# Side-chain swaps in a minibinder against a DUF1380 protein

The target is a DUF1380 domain-containing protein from Pseudomonadota.

Target sequence: MYGTTEALCAALTEQYKPDEPLALIVWTKEDVQDCLAEYHVTEIMAARIVALIDSLDDKHVCGVGEDTLVCILENLREEEAWHRQISVPAAALKNVLALAGEFMRLEDIQGGEGAAARNYPDEARALDALRKTLGK

Starting binder sequence: NRRRRERNARIGLAIFRRMKRLIKRLERSGRATPFQIKQLRRLARDFFWNLLQGASMADLERLYEQFMRLYEKWMRRQ

Predicted starting complex, target first:
């Protein structure tokens, strides 16, 4: 469950008998920042991580430890990075994309048709997206 | 269905732990570049993220196969 202290207390009282012994493991944004101190997590990002802990389907089997928190963090940071925009010279980008395209072609020669996309799916999607941008 | 999901999650967690061990093996072997190690770490993270999100065993198997294809390619000496 996820929410304010007041909401969580009400939910616990509604769900469980007053004499039901429980064990609770609580994650605050400060706890996330402390656990991930090496990653320099902002307060806003830590709050997003706390909110996502409750939505994980397999958290009880996998545990909510450093591996899980790092996984959430890195996926959120990658999502943010995809939305970041920068200006680059179109000719320079075109030349780099031609080299990357040649790498993907050689991968298909070595591994058979479709090997490049199977082995480098994110890079293939990135190439397609950037080529479309340049063709505008 | 709960017991099946929990069994699948335990299998997935064991596979994720194996992926981490294989990355360390490849890294210690000196056969892979830092870029190649980073790519395997990314695939293992993607696997674990999907596991945490309740992905089907079929989806997890596809990600594991992708990981193993690259691992075996880079572990081989030519």
């Amino acid at each position: 469950m996820y929410g304010t202290t007041e909401a969580l207390c009400a939910a616990l009282t509604e769900q469980y008998k007053p004499d039901e012994p429980l064990a609770l493991i609580v994650w605050t944004k400060e706890d996330v920042q402390d656990c991930l101190a090496e990653y320099h997590v902002t307060e806003i990002m830590a709050a997003r991580i706390v909110a996502l802990i409750d939505s994980l389907d397999d958290k009880h089997v996998c545990g909510v430890g450093e591996d899980t928190l790092v996984c959430i963090l890195e996926n959120l940071r990658e999502e943010e990075a995809w939305h970041r925009q920068i200006s680059v010279p179109a000719a320079a980008l075109k030349n780099v994309l031609a080299l990357a395209g040649e790498f993907m072609r050689l991968e298909d020669i070595q591994g058979g048709e479709g090997a490049a996309a199977r082995n480098y799916p994110d890079e293939a999607r990135a190439l397609d997206a950037l080529r479309k941008t340049l063709g505008k | 269905n709960r017991r099946r999901r929990e069994r699948n999650a335990r299998i997935g967690l064991a596979i994720f732990r194996r992926m981490k061990r294989l990355i360390k093996r490849l890294e210690r072997s000196g056969r892979a570049t830092p870029f190649q190690i980073k790519q395997l770490r990314r695939l293992a993270r993607d696997f674990f993220w999907n596991l945490l999100q309740g992905a089907s065993m079929a989806d997890l198997e596809r990600l594991y196969e992708q990981f193993m294809r690259l691992y075996e390619k880079w572990m081989r000496r030519q």

Every structure and binding outcome here is computed, and none is measured.

## R5K/Q39V/Q66R

In the starting binder, our working design, Gln39 hydrogen-bonds to target Glu123, Gln66 meets target Pro121 and the Arg118 backbone, and Arg5 has no lasting contact. True or false: this variant binds less tightly.

False; it is predicted to bind more tightly and becomes the working design. Binder Val39 and Phe35 now rest against target Tyr120, while Lys5 and Arg66 only graze the target. Covering that aromatic ring may help, though no swap is isolated.

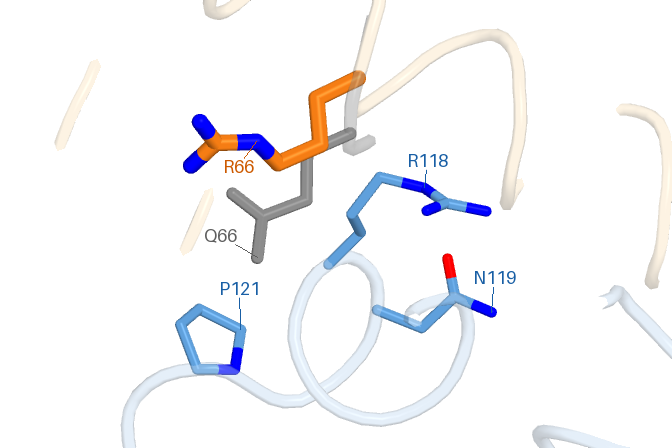
Q66R beside target Arg118, Asn119 and Pro121, with the old side chain gray, the new one orange and target residues blue. Throughout, dashed lines are the polar contacts of just the one model drawn; a bond that most other predictions lack is treated as absent in the text.

## N8D/L26I/R31K/L43A

None of these four binder residues keeps contact with the target. Does the variant bind more tightly than the working design?

Yes, more tightly in the prediction, and all four swaps carry forward. They make no steady contacts themselves, but binder Arg66 and Arg69 gain hydrogen bonds to target Asn119, and Arg66 settles against target Pro121. Perhaps the binder's third helix seats differently.

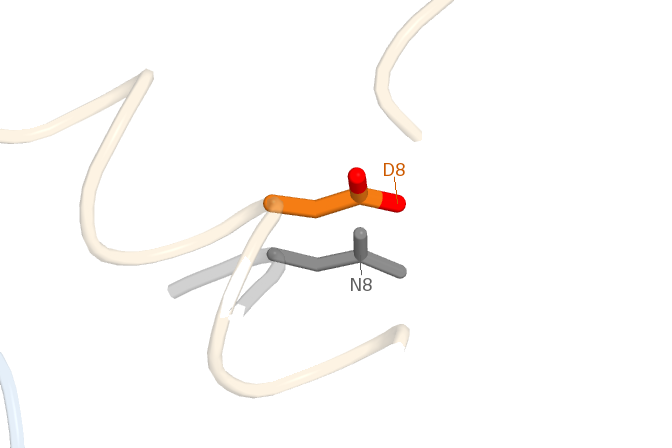
N8D, with no target residue near enough to draw.

## R66F/R69W/L70T/K73H

Binder Arg66, Arg69 and Leu70 all meet target Asn119, while Lys73 salt-bridges to target Glu107 and hydrogen-bonds to Gln110. Can you tell me whether binding gets worse or better?

Far worse, by prediction. Binder Phe66 still lies against target Asn119, but Trp69 and Thr70 lose contact, and His73 only brushes target Gln110. Stripping this helix of its polar links is the likely cost.

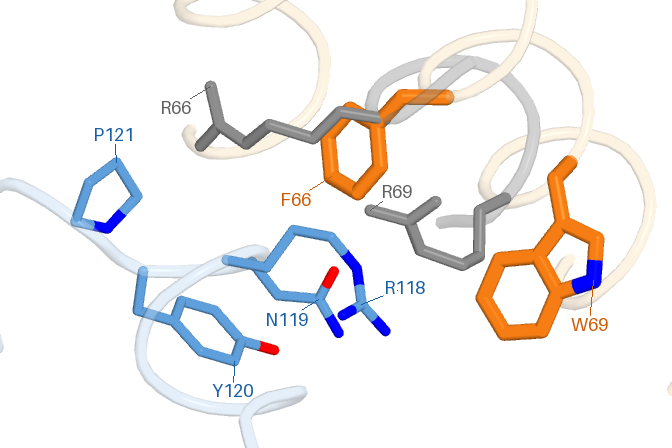
R66F/R69W near target Arg118, Asn119, Tyr120 and Pro121.

## N1S/V39A/R41K/W74P

Binder Val39 and Trp74 lean on target Tyr120; the other two positions have no steady partner. What's the binding verdict?

Indifferent: no real predicted change, so the working design stays. Binder Ala39 hardly reaches the ring and Pro74 leaves it. However, binder Leu70 picks it up and Phe35 gains target Phe103, which may compensate.

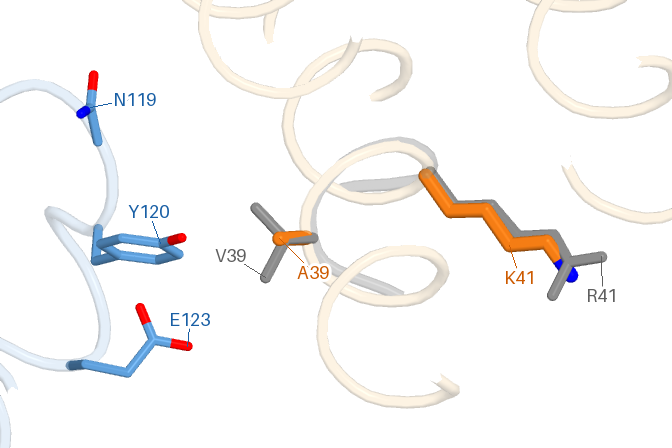
V39A/R41K with target Asn119, Tyr120 and Glu123.

## R45H/F48M/R66M

Binder Arg45 pairs with target Glu74 and Glu78, Phe48 covers target Cys62, Asp67, Thr68 and Cys71, and Arg66 meets target Asn119 and Pro121. Would this variant bind less well?

Yes, far less well in the model. No reliable bound arrangement emerges, so new contacts cannot be read. Plausibly, a mostly neutral histidine cannot sustain the salt bridges, and the methionines replace neither a broad ring nor a hydrogen-bond donor.

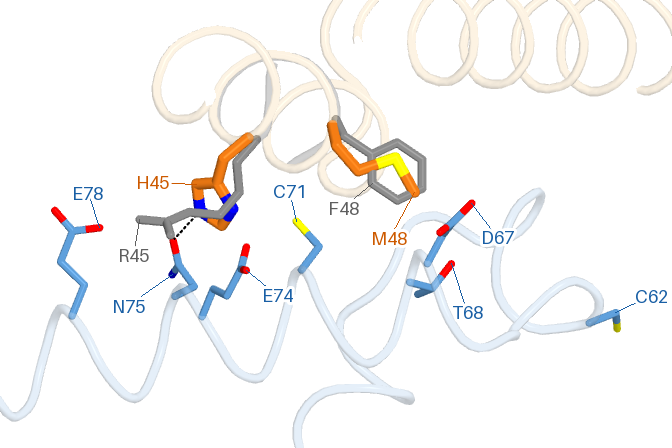
R45H/F48M with target residues including Cys62, Cys71, Glu74 and Glu78.

## L13K/G54P/L70F

Binder Leu13 skims target Val61 and Cys62, loop residue Gly54 skims target Asp57 and Asp58, and Leu70 touches target Asn119. Would these swaps hurt the binder's grip?

Yes, they greatly weaken predicted binding. Binder Phe70 reaches target Asn119 and Tyr120, but Ala9 and Arg10 come off target Val61. The new charge or the stiffer loop may displace the first helix.

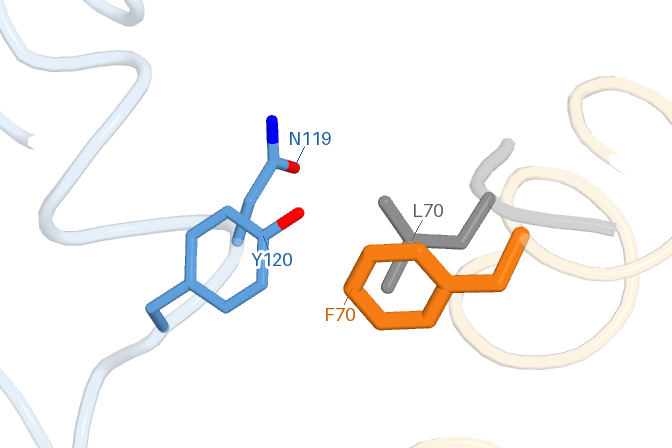
L70F beside target Asn119 and Tyr120.

## V39M/R45T/Q53K/R66Q

The binder's Val39 touches target Tyr120, its Arg45 bridges Glu74 and Glu78, its Gln53 grazes Leu56 and Asp57, and its Arg66 bonds to Asn119. True or false: this variant binds less tightly.

True, predicted binding is much weaker. Binder Met39 keeps its partner, but Thr45 offers target Glu74 a hydrogen bond in place of the salt bridges, and Gln66 lets go of target Asn119. Losing the arginines probably matters.

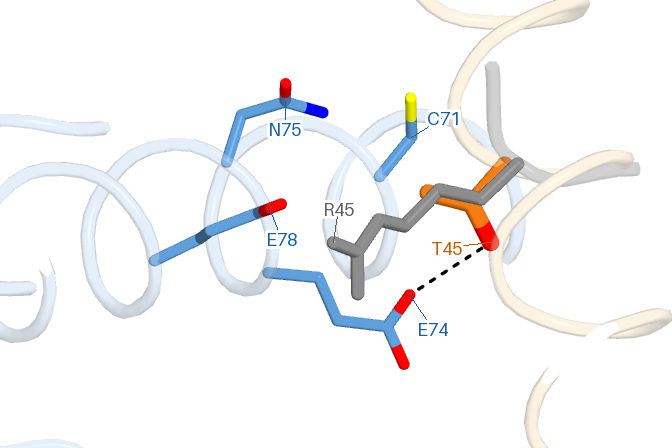
R45T among target Cys71, Glu74, Asn75 and Glu78.

## Q53E/R66Q/K73E

This trial again changes binder Gln53, near target Asp57, and Arg66, on target Asn119, along with Lys73, the partner of target Glu107. Does the variant bind more tightly?

No, it is predicted to bind less tightly. Binder Gln66 has no steady contact, and Glu73 forfeits the salt bridge. Both new glutamates also bring negative charge to positions near target acids, so repulsion may contribute.

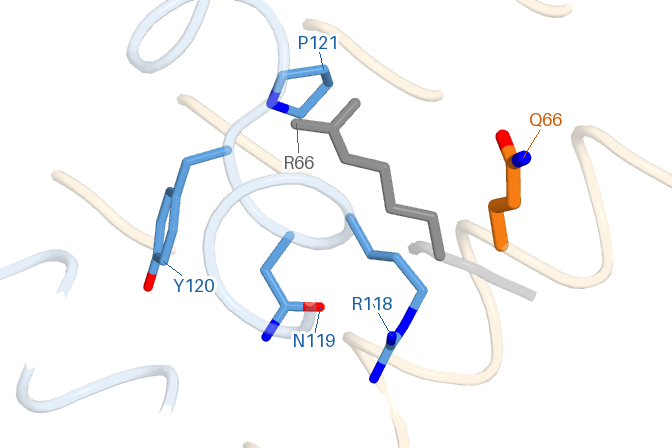
R66Q near target Arg118, Asn119, Tyr120 and Pro121.

## E27K/E72D

Neither binder glutamate has a lasting target partner. Can you tell me whether binding gets worse or better?

Most likely neither, the prediction says, and the swaps are left behind. The new side chains also stay off the target, which probably explains why even a charge reversal passes unnoticed.

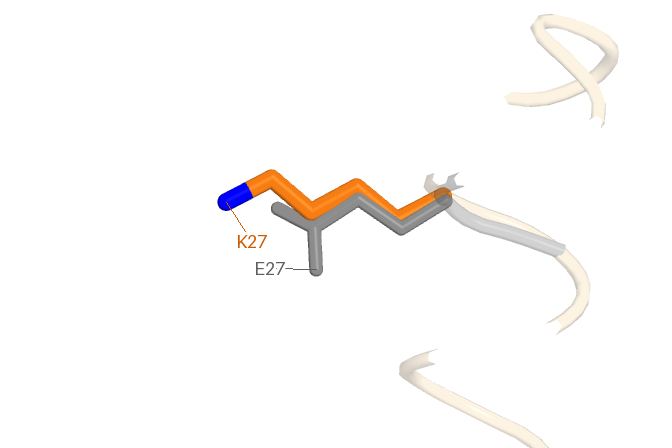
E27K, with no target residue within drawing range.

## K5R/W49F/L52R

Binder Trp49 lies against target Leu56, Cys71, Ile72 and Asn75. Binder Leu52 nestles among target Leu56, Cys62, Thr68 and Cys71, while Lys5 grazes target Asp57 and Asp58. What's the verdict?

Unfavorable: much weaker computed binding. Binder Phe49 retains only target Asn75. Binder Arg52 finds hydrogen bonds to target Gly63 and Thr68, but Phe48 and Leu51 lose target Cys62. A smaller ring and a charge seem poorly suited to this largely nonpolar patch.

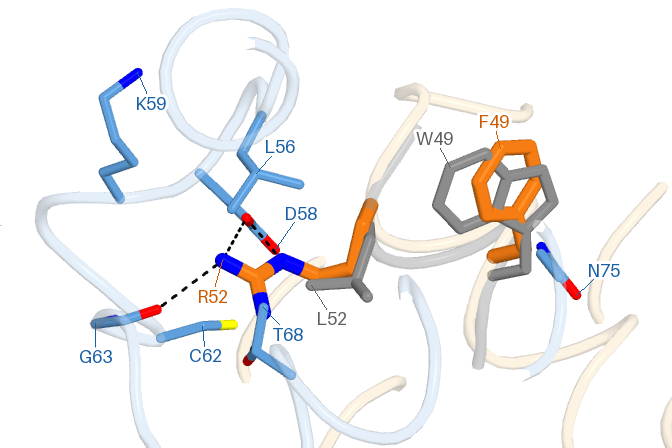
W49F/L52R with target residues including Leu56, Cys62, Thr68 and Asn75.

## K5N/R42W

Binder Arg42 salt-bridges to target Glu78 and Asp122, whereas Lys5 only skims target Asp57 and Asp58. Would this variant bind less well?

Yes, far less well by prediction. The model cannot place the binder with confidence. Tryptophan is bulky and cannot balance two acids, making it the likelier cause, although the swaps are not separated.

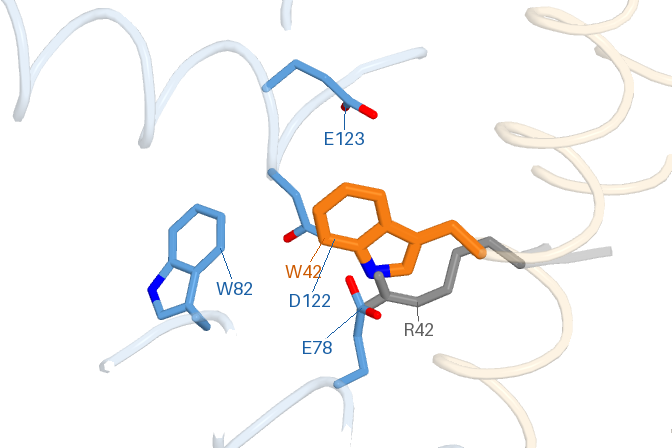
R42W with target Glu78, Trp82, Asp122 and Glu123.

## K5R/R18E

Binder Lys5 lightly touches target Asp57 and Asp58, and binder Arg18 has no steady partner. Would these swaps hurt the grip?

No, predicted binding holds steady, and the working design is unchanged. Neither new residue engages the target. Binder Lys73 loses its hydrogen bond to target Gln110, apparently at little cost.

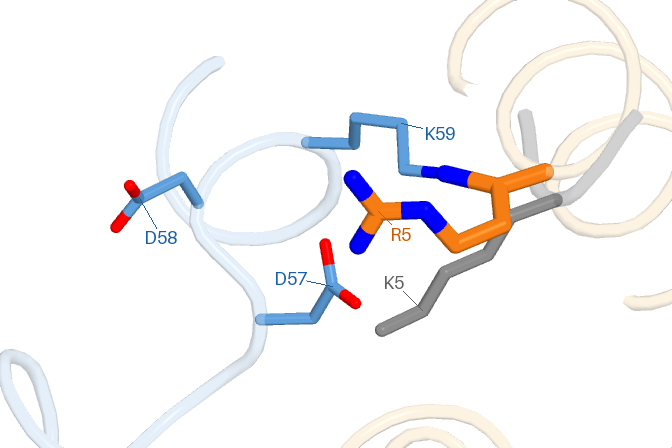
K5R near target Asp57, Asp58 and Lys59.

## R18E/Q36E

Neither Arg18 nor Gln36 of the binder keeps contact with the target. True or false: this variant binds less tightly.

False; modelled binding is tighter, and this becomes the working design. Both glutamates stay off the target, yet binder Lys38 gains a salt bridge to target Glu123, Phe35 leans on that same residue, and Lys20 settles against target Asp67. The effect looks indirect. The previous trial hints that Q36E matters, but it is never tried alone.

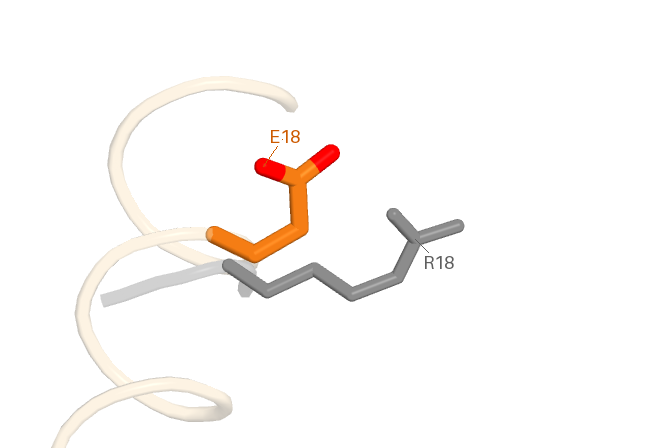
R18E, with no target residue close enough to show.

## E6N/K20A/K73N

Binder Glu6 rests on target Val61, while Lys20 and Lys73 pair with target Asp67 and Glu107, respectively. Does this variant bind more tightly?

No, it is predicted to bind far less tightly. All those contacts vanish, and binder Phe48 and Trp49 lose some packing too. The outlying salt bridges may help hold the central patch in register.

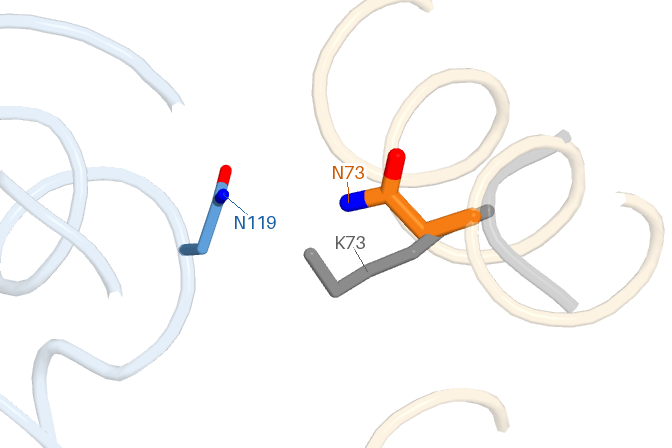
K73N near target Asn119, with the old binder laid onto the new pose.

## A9I/L70I

Binder Ala9 fits against target Asp58 and Val61, and Leu70 against target Tyr120. Can you tell me whether binding gets worse or better?

Much worse, the model says. Binder Ile9 keeps the same partners, and Ile70 shifts to target Asn119. Although binder Lys5 gains salt bridges to target Asp57 and Asp58, Lys38 loses target Glu123 and Phe48 loses target Cys62. Extra bulk at position 9 may wedge the surfaces apart, though either swap could be responsible.

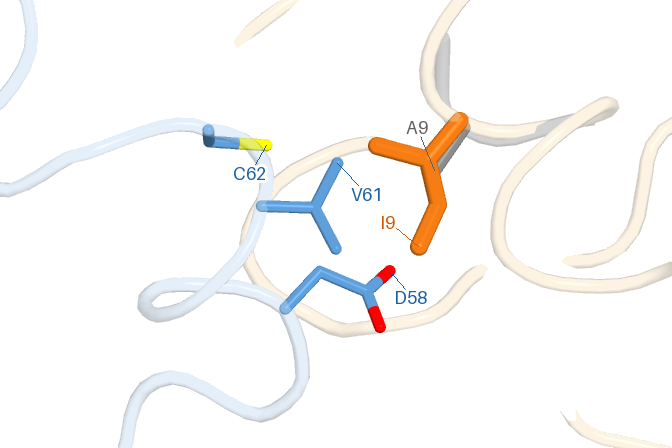
A9I beside target Asp58, Val61 and Cys62.

## G12A/F16Y/E27K/F47Y

Of these binder residues, only Phe16 has a steady partner, target Asp67. What's the binding verdict?

Indifferent: no real computed change, so the swaps are not kept. Binder Tyr16 only brushes target Asp67, and binder Lys20 and Trp49 shed some packing. The contacts do not explain why these losses are tolerated.

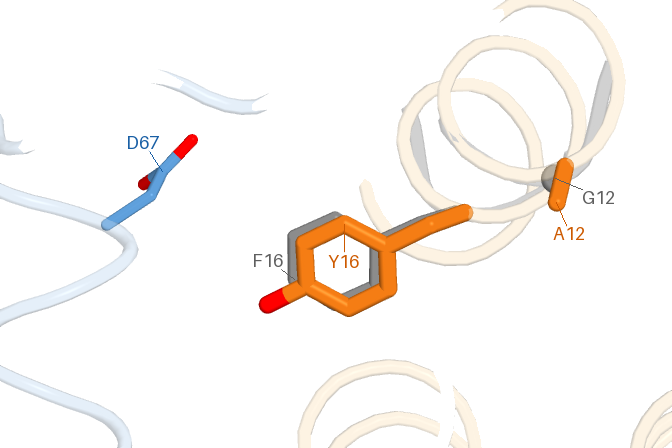
G12A/F16Y near target Asp67.

## What this target wants from a binder

The best design carries R5K/N8D/R18E/L26I/R31K/Q36E/Q39V/L43A/Q66R. It is predicted to bind far better than the start, with a confidently modelled interface.

Final binder sequence: NRRRKERDARIGLAIFREMKRLIKRIERSGKATPFEIKVLRRAARDFFWNLLQGASMADLERLYERFMRLYEKWMRRQ

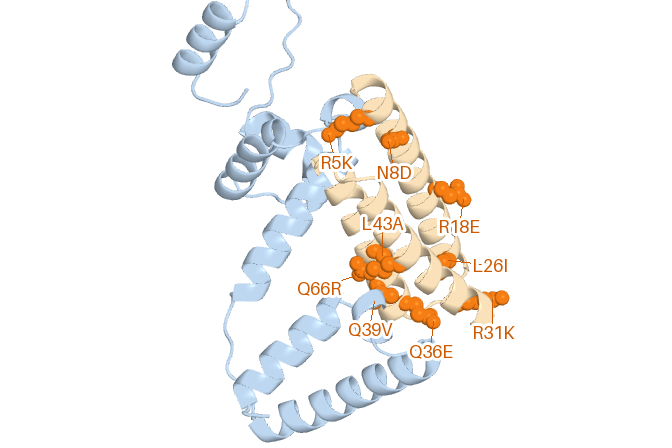
The final complex, with the target pale blue, the binder pale orange and side chains that differ from the start as orange spheres.

The predictions favor large nonpolar side chains at binder Phe48, Trp49 and Leu52, covering the patch around target Leu56, Cys62 and Cys71. Binder Phe35, Val39 and Leu70 form another nonpolar cluster on target Tyr120.

Around these, they favor positive binder residues facing target acids: Lys20 to Asp67, Lys38 to Glu123, Arg42 to Glu78 and Asp122, Arg45 to Glu74 and Glu78, and Lys73 to Glu107. They also favor binder Arg66 and Arg69 beside the target's Asn119 to Pro121 stretch, and a small Ala9 against target Val61.

Because the swaps come in groups, each preference is an inference. The predictions argue against removing those salt bridges, putting charge into the nonpolar center or crowding the first helix. Positions away from the target are more forgiving, and changing them can improve predicted binding indirectly.